# Reshaping a minibinder for a HIT domain protein

Let's begin with a histidine, the middle one of three that alternate along a short stretch of chain. It belongs to our target, a eukaryotic HIT domain-containing protein, and lies where loops meet a patch of largely hydrophobic strands.

Here is the target: MLLAGEIPSMKLTETEKLYAFLDINPLSKGHSLVIPKYHGEKLHDVPDDYLADAMVMAKKIAIATGATDYNILQVVPHVHFHVIPKPSASDEEGLVIGWPQKTGLQDELKKLCEDIKSKL

And here is our starting binder, a helical protein of 64 residues: MSRLRRRIRDLHRRSRGYPAMHTLFADLLGVLDDMGDTEDAEWVIATLIENYRPPYDAFIRAIQ

The predicted pose of the binder on its target:
């Protein structure tokens, strides 16, 4: 029961593995959070079944917001997923990433590609 | 009532002039209501606080 005169919780849904809230400082209308009910500092610390459920939930929330385009973002620490609807079809900038792009050298890309493949 | 729930209830009451923090603390109390005073609940609470760390810290400083 909510306290008298209090602002209601922004809870969207809860499952056995997940909790979901509307973000109270949103980047866009419908910006939401999906939080595993698991103590994971990093993405790779969270069990795969929690991560699979989280991605399905993020999709369901995105659809419920009515957005045709959206981003799903995970930022460490304390694993949680942001669902960020694109503000409008006319948004030309999109979600800005602050790391500058570099031109990849083909020999280095090939070596890295083979190294990563060998570890999958 | 646990010490964590009592502390969050106090912060919720003291945040009436800070709409974003007031909502945050309502969310945290809801987590405790839904999950109990469990370690998983504490982690969800910690995760929410970290998502809003700058305004949370500013609020804590403001009410000291």
């Amino acid at each position: 029961m909510l306290l008298a005169g209090e602002i209601p919780s922004m809870k969207l849904t809860e499952t056995e593995k997940l909790y979901a809230f509307l973000d109270i400082n949103p980047l866009s209308k419908g910006h939401s959070l999906v939080i595993p009910k698991y103590h994971g500092e990093k993405l790779h610390d969270v069990p795969d079944d929690y991560l699979a459920d989280a991605m399905v939930m993020a999709k369901k929330i995105a659809i419920a917001t009515g957005a045709t385009d959206y981003n799903i973002l995970q930022v460490v620490p304390h694993v949680h997923f942001h669902v960020i609807p694109k503000p409008s079809a006319s948004d030309e900038e999109g979600l800005v990433i602050g790391w500058p792009q570099k031109t990849g050298l083909q020999d280095e890309l090939k070596k890295l590609c083979e190294d990563i493949k060998s570890k999958l | 009532m646990s010490r964590l729930r009592r502390r969050i209830r106090d912060l919720h009451r003291r945040s009436r002039g800070y709409p974003a923090m007031h909502t945050l603390f309502a969310d945290l109390l809801g987590v405790l209501d839904d999950m109990g005073d469990t370690e998983d609940a504490e982690w969800v609470i910690a995760t929410l606080i970290e998502n809003y760390r700058p305004p949370y810290d500013a609020f804590i400083r403001a009410i000291q």

That histidine is the target's His80, flanked by His78 and His82. The binder's third helix lies against them, while its second runs past the target's Ile7, Phe21 and Tyr19. Every structure and binding effect here is inferred by computation, not observed. Each mutant is made from the best design so far and compared with it.

## 1. Position 22

We first put asparagine in place of His22, and the mutant ranks about the same. The histidine, on the second helix, rests against the target's Ile7, whereas asparagine hydrogen-bonds to that residue's backbone. It looks like an even trade, and we keep the starting design.

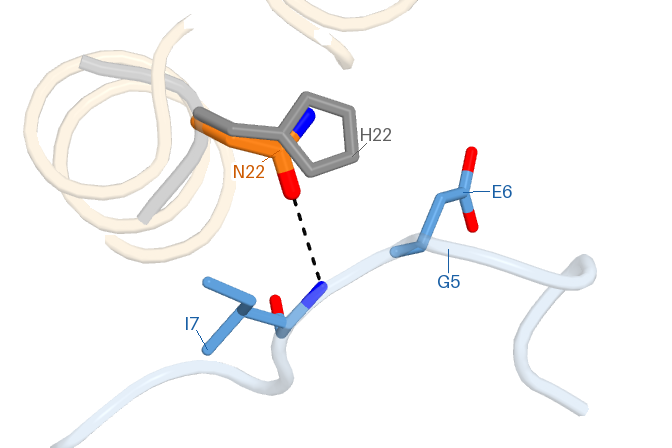
Asparagine (orange) in place of His22 (gray), beside the target's Glu6 and Ile7 (blue). Throughout, dashed lines are the polar contacts of just the one model drawn; the text goes by what most predictions agree on, which may be fewer bonds.

## 2. Position 34

Threonine in place of Asp34 is predicted to weaken binding. The aspartate sits near the target's like-charged Glu14, but it forms a salt bridge with target Lys11 and a hydrogen bond with Tyr19. The mutant cannot be placed reliably, so we can only infer that those bonds outweigh the repulsion.

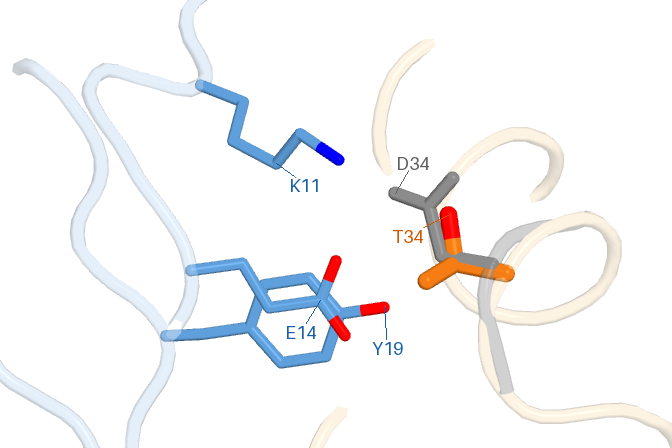
Threonine in place of Asp34, with target Lys11, Glu14 and Tyr19.

## 3. Positions 24, 34 and 35

Now take valine in place of Leu24, tyrosine in place of Asp34 and serine in place of Met35. The predicted loss is large. Binder Leu24 only grazes target Ile24, but Met35 lies against target Tyr19 and Lys37, and Asp34 supplies the salt bridge. No dependable pose emerges, and we cannot divide the blame.

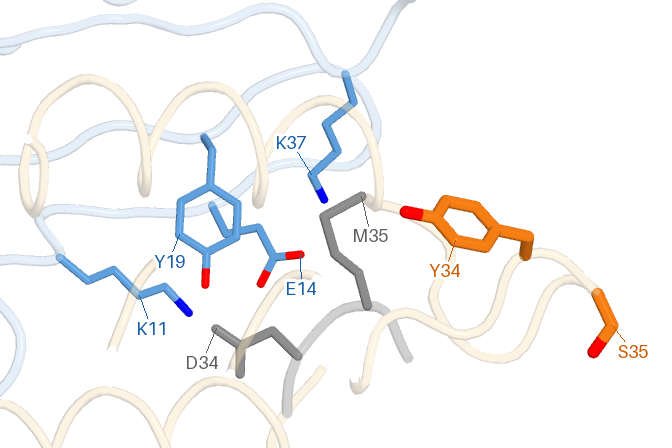
Tyrosine in place of Asp34 and serine in place of Met35, laid onto the earlier pose near target Lys11, Tyr19 and Lys37.

## 4. Position 27

With isoleucine in place of Asp27, the design ranks lower. Aspartate hydrogen-bonds to the target's Ser9 and the backbone of Met10. Isoleucine touches target Met10 and Phe21, but its side chain cannot make such bonds. The binder also loses contacts with target Glu6, Ile7 and Ile24, suggesting that a polar anchor here helps seat the second helix.

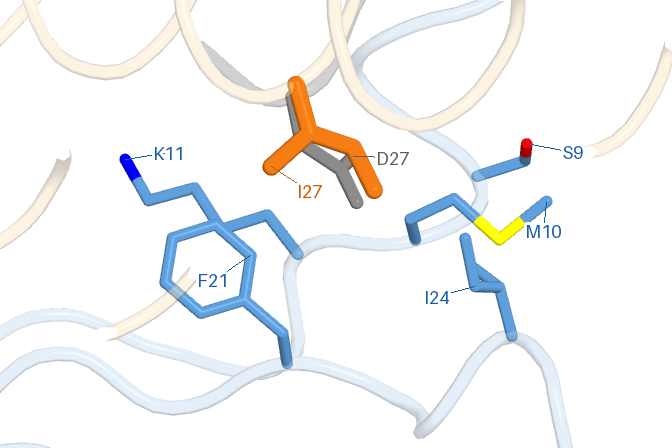
Isoleucine in place of Asp27, near target Ser9, Met10 and Phe21.

## 5. Position 52

Isoleucine in place of Tyr52 is predicted to be very damaging. From the third helix, the tyrosine nestles against the target's Asp23, Ile24 and Asn25, hydrogen-bonding to Asp23 and the backbone of Ile24. The mutant's position is uncertain, plausibly because isoleucine has neither the ring's reach nor its hydroxyl.

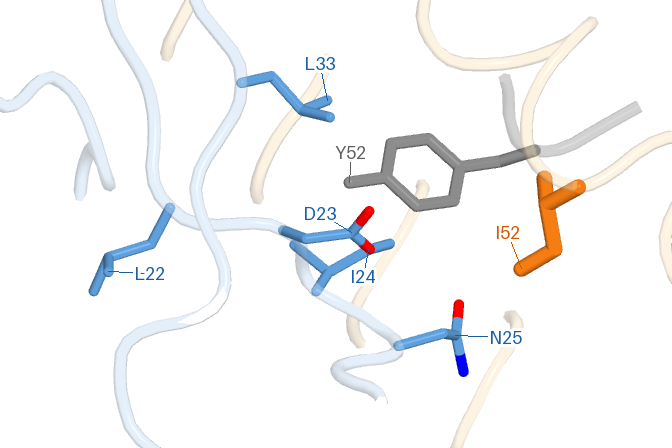
Isoleucine in place of Tyr52, beside target Asp23, Ile24 and Asn25.

## 6. Position 46

Next comes isoleucine in place of Ala46, which is predicted to bind worse. Alanine hardly reaches the target's His78, and isoleucine does pack against it. Yet a turn away, the binder's Trp43 loses its packing on target Tyr38. The new contact may come at a neighbor's expense.

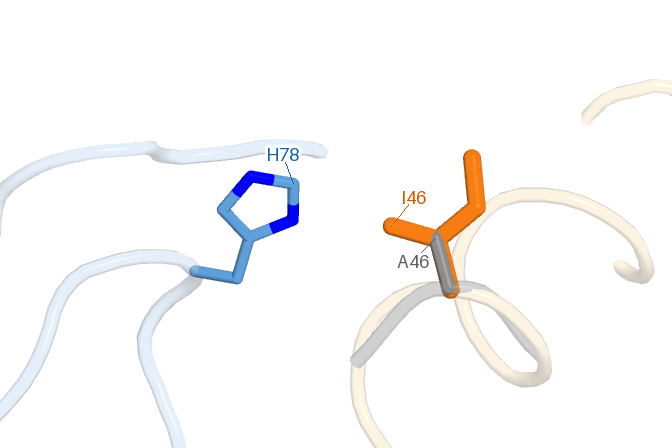
Isoleucine in place of Ala46, next to target His78.

## 7. Position 19

Glycine in place of Pro19 brings a predicted loss. The proline merely brushes the target's Ile7, and the mutant has no trustworthy pose, so contacts don't explain this. Perhaps flexible glycine loosens the start of the second helix.

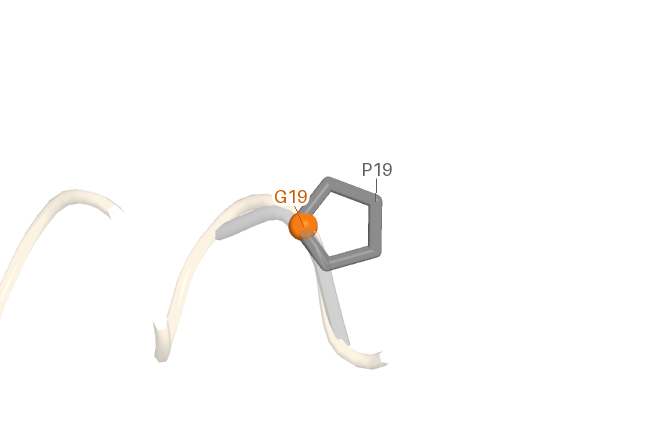
Glycine in place of Pro19, laid onto the earlier pose.

## 8. Position 51

Histidine in place of Asn51 is predicted to strengthen binding. Asparagine touches the target's Leu33 and hydrogen-bonds to its His80 and His82. Histidine keeps the Leu33 contact and the His80 bond, but exchanges His82 for target Asp23. Its ring, with a nitrogen on either side, seems well suited to bridging a histidine and a carboxylate. We carry this mutation forward.

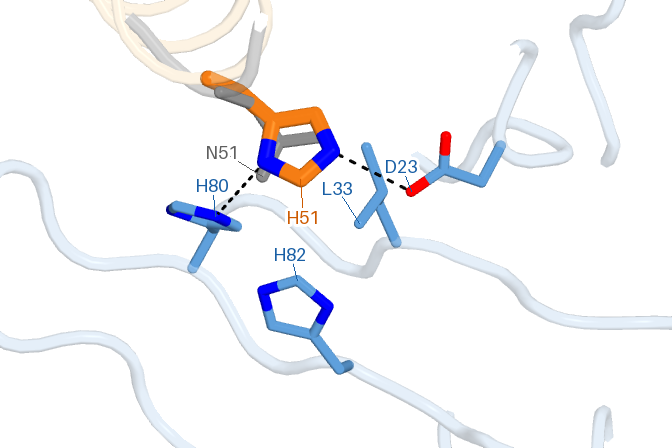
Histidine in place of Asn51, among target Asp23, Leu33, His80 and His82.

## 9. Positions 20, 27 and 46

Here we combine leucine in place of Ala20, asparagine in place of Asp27 and leucine in place of Ala46, and the mutant ranks higher. Leu20 settles against the target's Ile24 and Asn25, which alanine scarcely reaches. Asn27 gives up the hydrogen bond to target Ser9, but keeps the one to Met10's backbone, adds one to Pro8's backbone and touches Leu3. The binder's Leu46 makes no lasting target contact.

Unlike isoleucine, an amide at position 27 can both donate and accept hydrogen bonds, which may suit this loop's exposed backbone. Still, no mutation is isolated here, and all three join the best design so far.

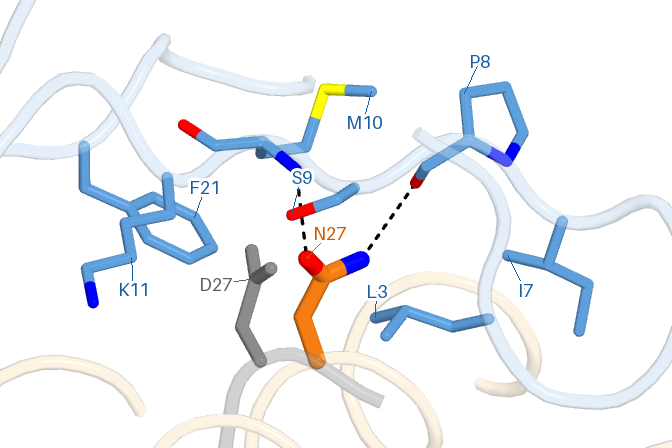
Asparagine in place of Asp27, with target Leu3, Pro8, Ser9, Met10 and Phe21.

## 10. Position 35

Leucine in place of Met35 is predicted to weaken binding. Both side chains lie against the target's Tyr19 and Lys37, and leucine also meets its Glu14. Lost contacts are not the explanation, then; the unbranched, flexible methionine may simply fit more comfortably.

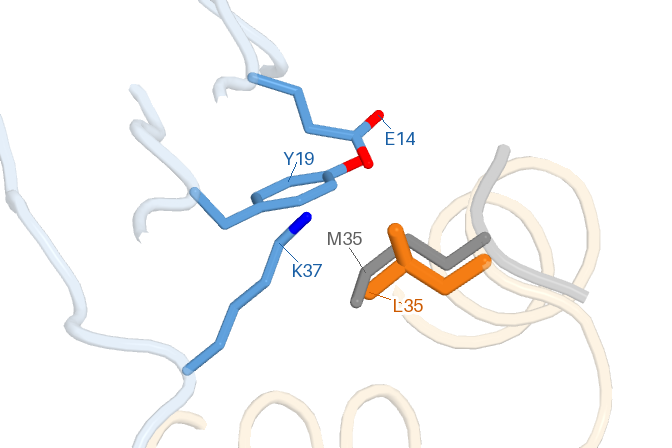
Leucine in place of Met35, near target Glu14, Tyr19 and Lys37.

## 11. Position 22

With phenylalanine in place of His22, the design ranks far lower. Histidine leans on the target's Ile7, seemingly a natural partner for phenylalanine, yet the mutant finds no convincing pose. Since asparagine is tolerated, this position may prefer a smaller, polar side chain.

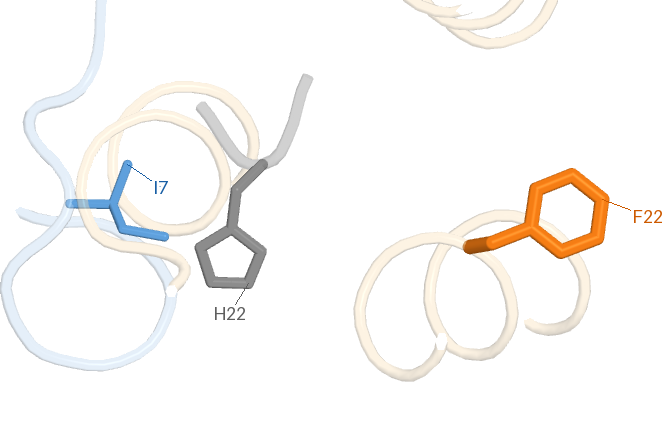
Phenylalanine in place of His22, laid onto the earlier pose beside target Ile7.

## 12. Positions 24, 30 and 31

This mutant has phenylalanine in place of Leu24, leucine in place of Gly30 and phenylalanine in place of Val31, and is predicted to bind far worse. In the best design so far, Leu24 meets target Ile24, while Val31 packs against target Tyr19 and Gly30 skims it. Every replacement is bulkier, so crowding is plausible, but without a reliable pose we cannot say where.

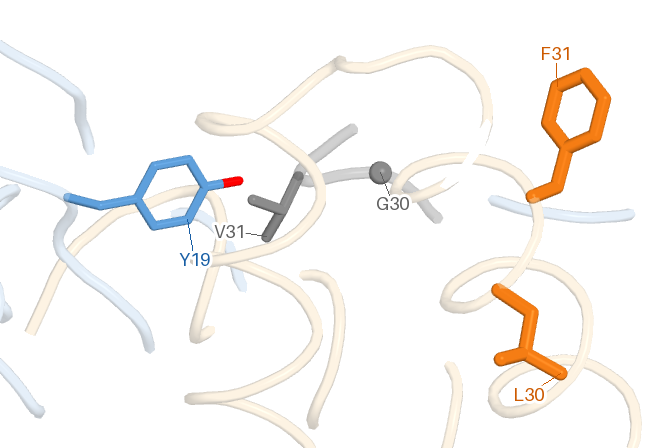
Phenylalanine in place of Val31 and leucine in place of Gly30, laid onto the earlier pose by target Tyr19.

## 13. Position 35

Lysine in place of Met35 gives a large predicted loss. Methionine offers a neutral surface to the target's Tyr19 and Lys37. Lysine is also long and flexible, but would bring a positive charge near that target lysine. Repulsion is only an inference, since the mutant's placement is unresolved.

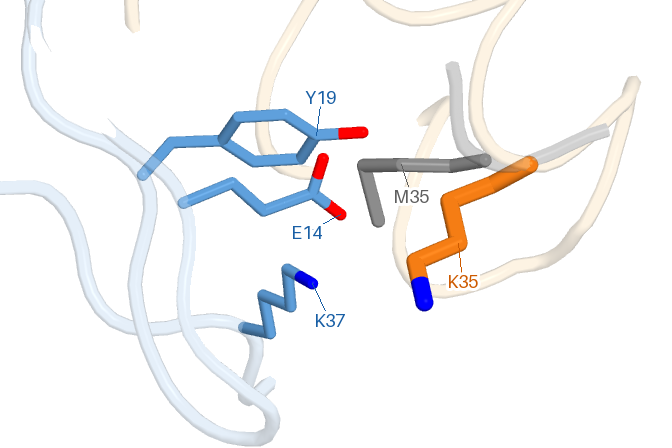
Lysine in place of Met35, with target Glu14, Tyr19 and Lys37.

## 14. Position 48

Phenylalanine in place of Leu48 ranks lower. Leucine sits on the target's Phe21 and Ile35, in the hydrophobic strands. The ring keeps both and also reaches target Tyr19 and Leu33, so the contacts alone don't explain the result. Leucine may already fill the available space.

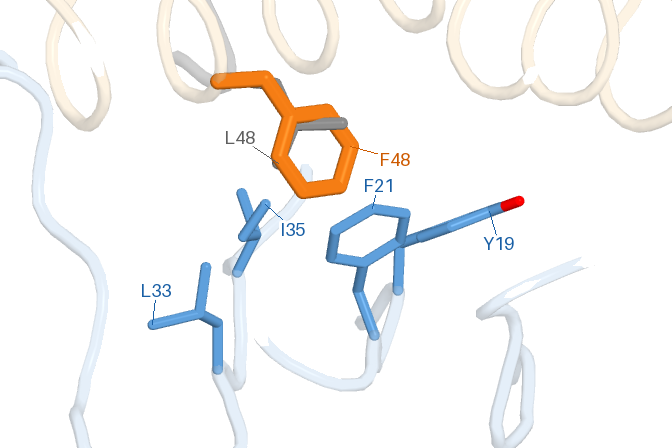
Phenylalanine in place of Leu48, over target Tyr19, Phe21, Leu33 and Ile35.

## 15. Position 55

Glutamate in place of Pro55 is predicted to be advantageous. Proline has no persistent contact with the target, whereas glutamate reaches out to hydrogen-bond with its Asn25. Binder Asn27 also gains packing on target Ser9, and binder His51 on target Asp23. The new bond may be responsible, though removing proline could also ease the third helix. This becomes the best design so far.

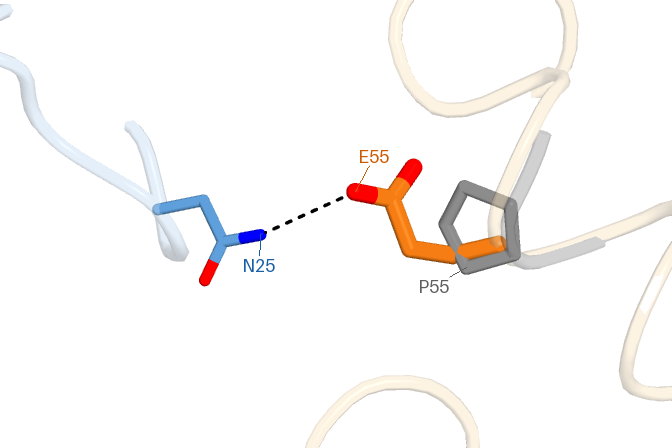
Glutamate in place of Pro55, beside target Asn25.

## 16. Positions 22, 35 and 55

Together, tyrosine in place of His22, glutamate in place of Met35 and threonine in place of Glu55 are predicted to weaken binding greatly. Tyr22 loses hold of target Ile7, and Thr55 drops the bond to target Asn25. Glu35 gains a salt bridge to the target's Lys37 and a hydrogen bond to its Tyr19, but approaches its like-charged Glu14. Packing shifts elsewhere, and binder Asn27 loses its bond to target Pro8. Any of these mutations could contribute.

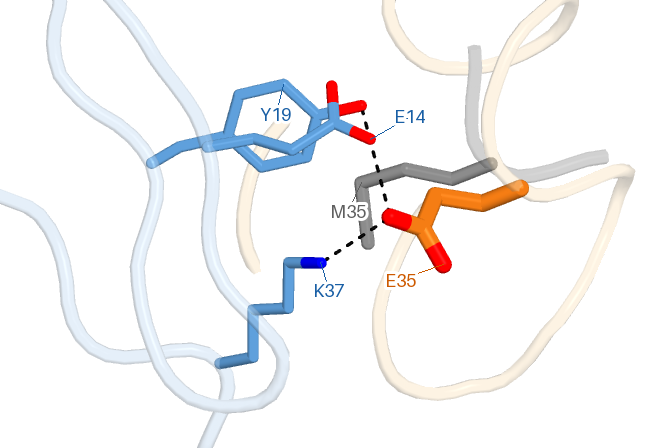
Glutamate in place of Met35, among target Glu14, Tyr19 and Lys37.

## 17. Positions 44, 47 and 52

Now we try leucine in place of Val44, tyrosine in place of Thr47 and leucine in place of Tyr52. The mutant ranks far lower. Val44 rests on target Tyr19 and Ile35, and Thr47 tucks against target Ile35, His78 and His80, hydrogen-bonding to His78. Larger residues may not fit there, while Leu52 cannot reproduce the tyrosine's hydrogen bonds. With no clear pose, both explanations stay open.

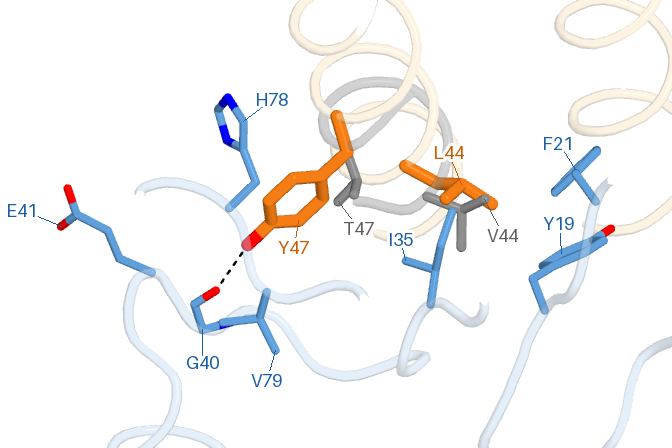
Tyrosine in place of Thr47 and leucine in place of Val44, near target Tyr19, Ile35 and His78.

## 18. Position 40

Tyrosine in place of Asp40 is predicted to be severely damaging. Aspartate hydrogen-bonds to the target's His39, while tyrosine just grazes its Lys37. The binder's Trp43 picks up packing on target Lys37 and Tyr38, but loses its bond to the Tyr38 backbone and its contacts with Gly40 and His78. The aspartate thus appears to help position the tryptophan on this loop.

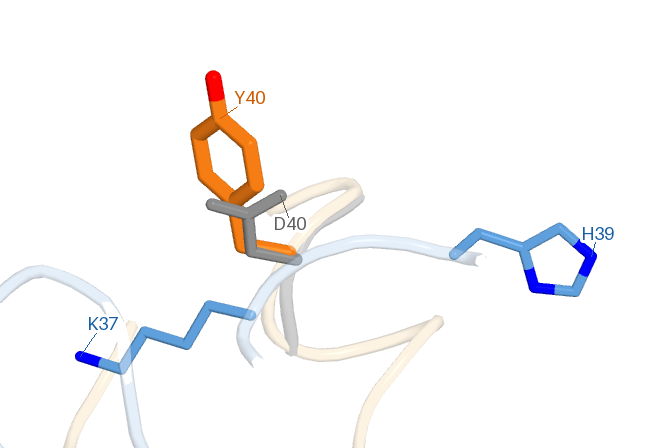
Tyrosine in place of Asp40, with target Lys37 and His39.

## 19. Positions 12, 20 and 52

With isoleucine in place of His12, glutamine in place of Leu20 and leucine in place of Tyr52, the design is predicted to bind far worse. His12, on the first helix, touches target Ile7, while Leu20 and Tyr52 both hold the target loop around Ile24. The mutant cannot be positioned with confidence. Losing Tyr52 is a reasonable suspect, given the isoleucine result there, but the other mutations may matter too.

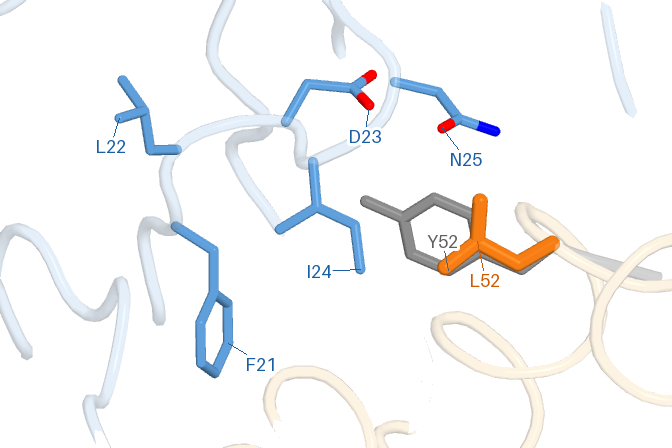
Leucine in place of Tyr52, beside target Asp23, Ile24 and Asn25.

## What this target wants

The best design overall is mutant 15, which carries Leu20, Asn27, Leu46, His51 and Glu55. It ranks far higher than the start, and its interface is predicted with confidence.

Here is its sequence: MSRLRRRIRDLHRRSRGYPLMHTLFANLLGVLDDMGDTEDAEWVILTLIEHYRPEYDAFIRAIQ

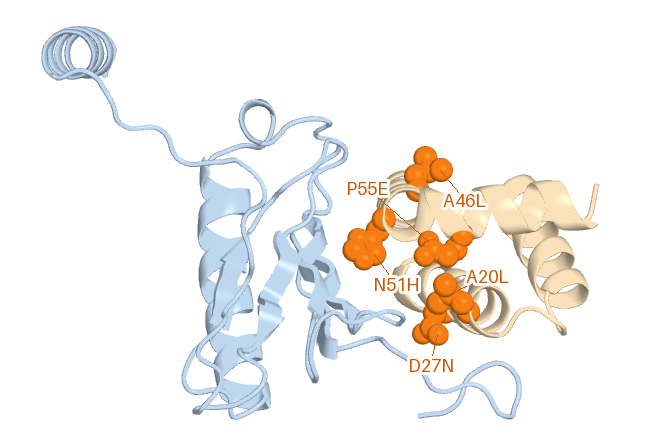
The final complex, with the target pale blue, the binder pale orange and side chains that differ from the start as orange spheres.

So what do the predictions favor? Over the target's strands, they favor moderately sized side chains: the binder's Val31, Val44, Thr47 and Leu48, with flexible, neutral Met35 at the edge.

Around that patch, they favor well-placed hydrogen bonds. Binder His51 bridges target Asp23 and His80, while Tyr52 and Glu55 engage the target loop from Asp23 to Asn25, with Leu20 packing alongside. Position 27 appears to need a polar group for the target backbone around Met10, and position 22 accepts histidine or asparagine. Binder Asp34 pairs with target Lys11, and Asp40 and Trp43 hold the loop around target His39.

The predictions argue against stripping those polar anchors, replacing Pro19 with glycine, putting a charge at position 35 or adding aromatic bulk over the strands. On this surface, they favor a side chain that matches its partners in size and hydrogen bonding over one that merely touches more of them.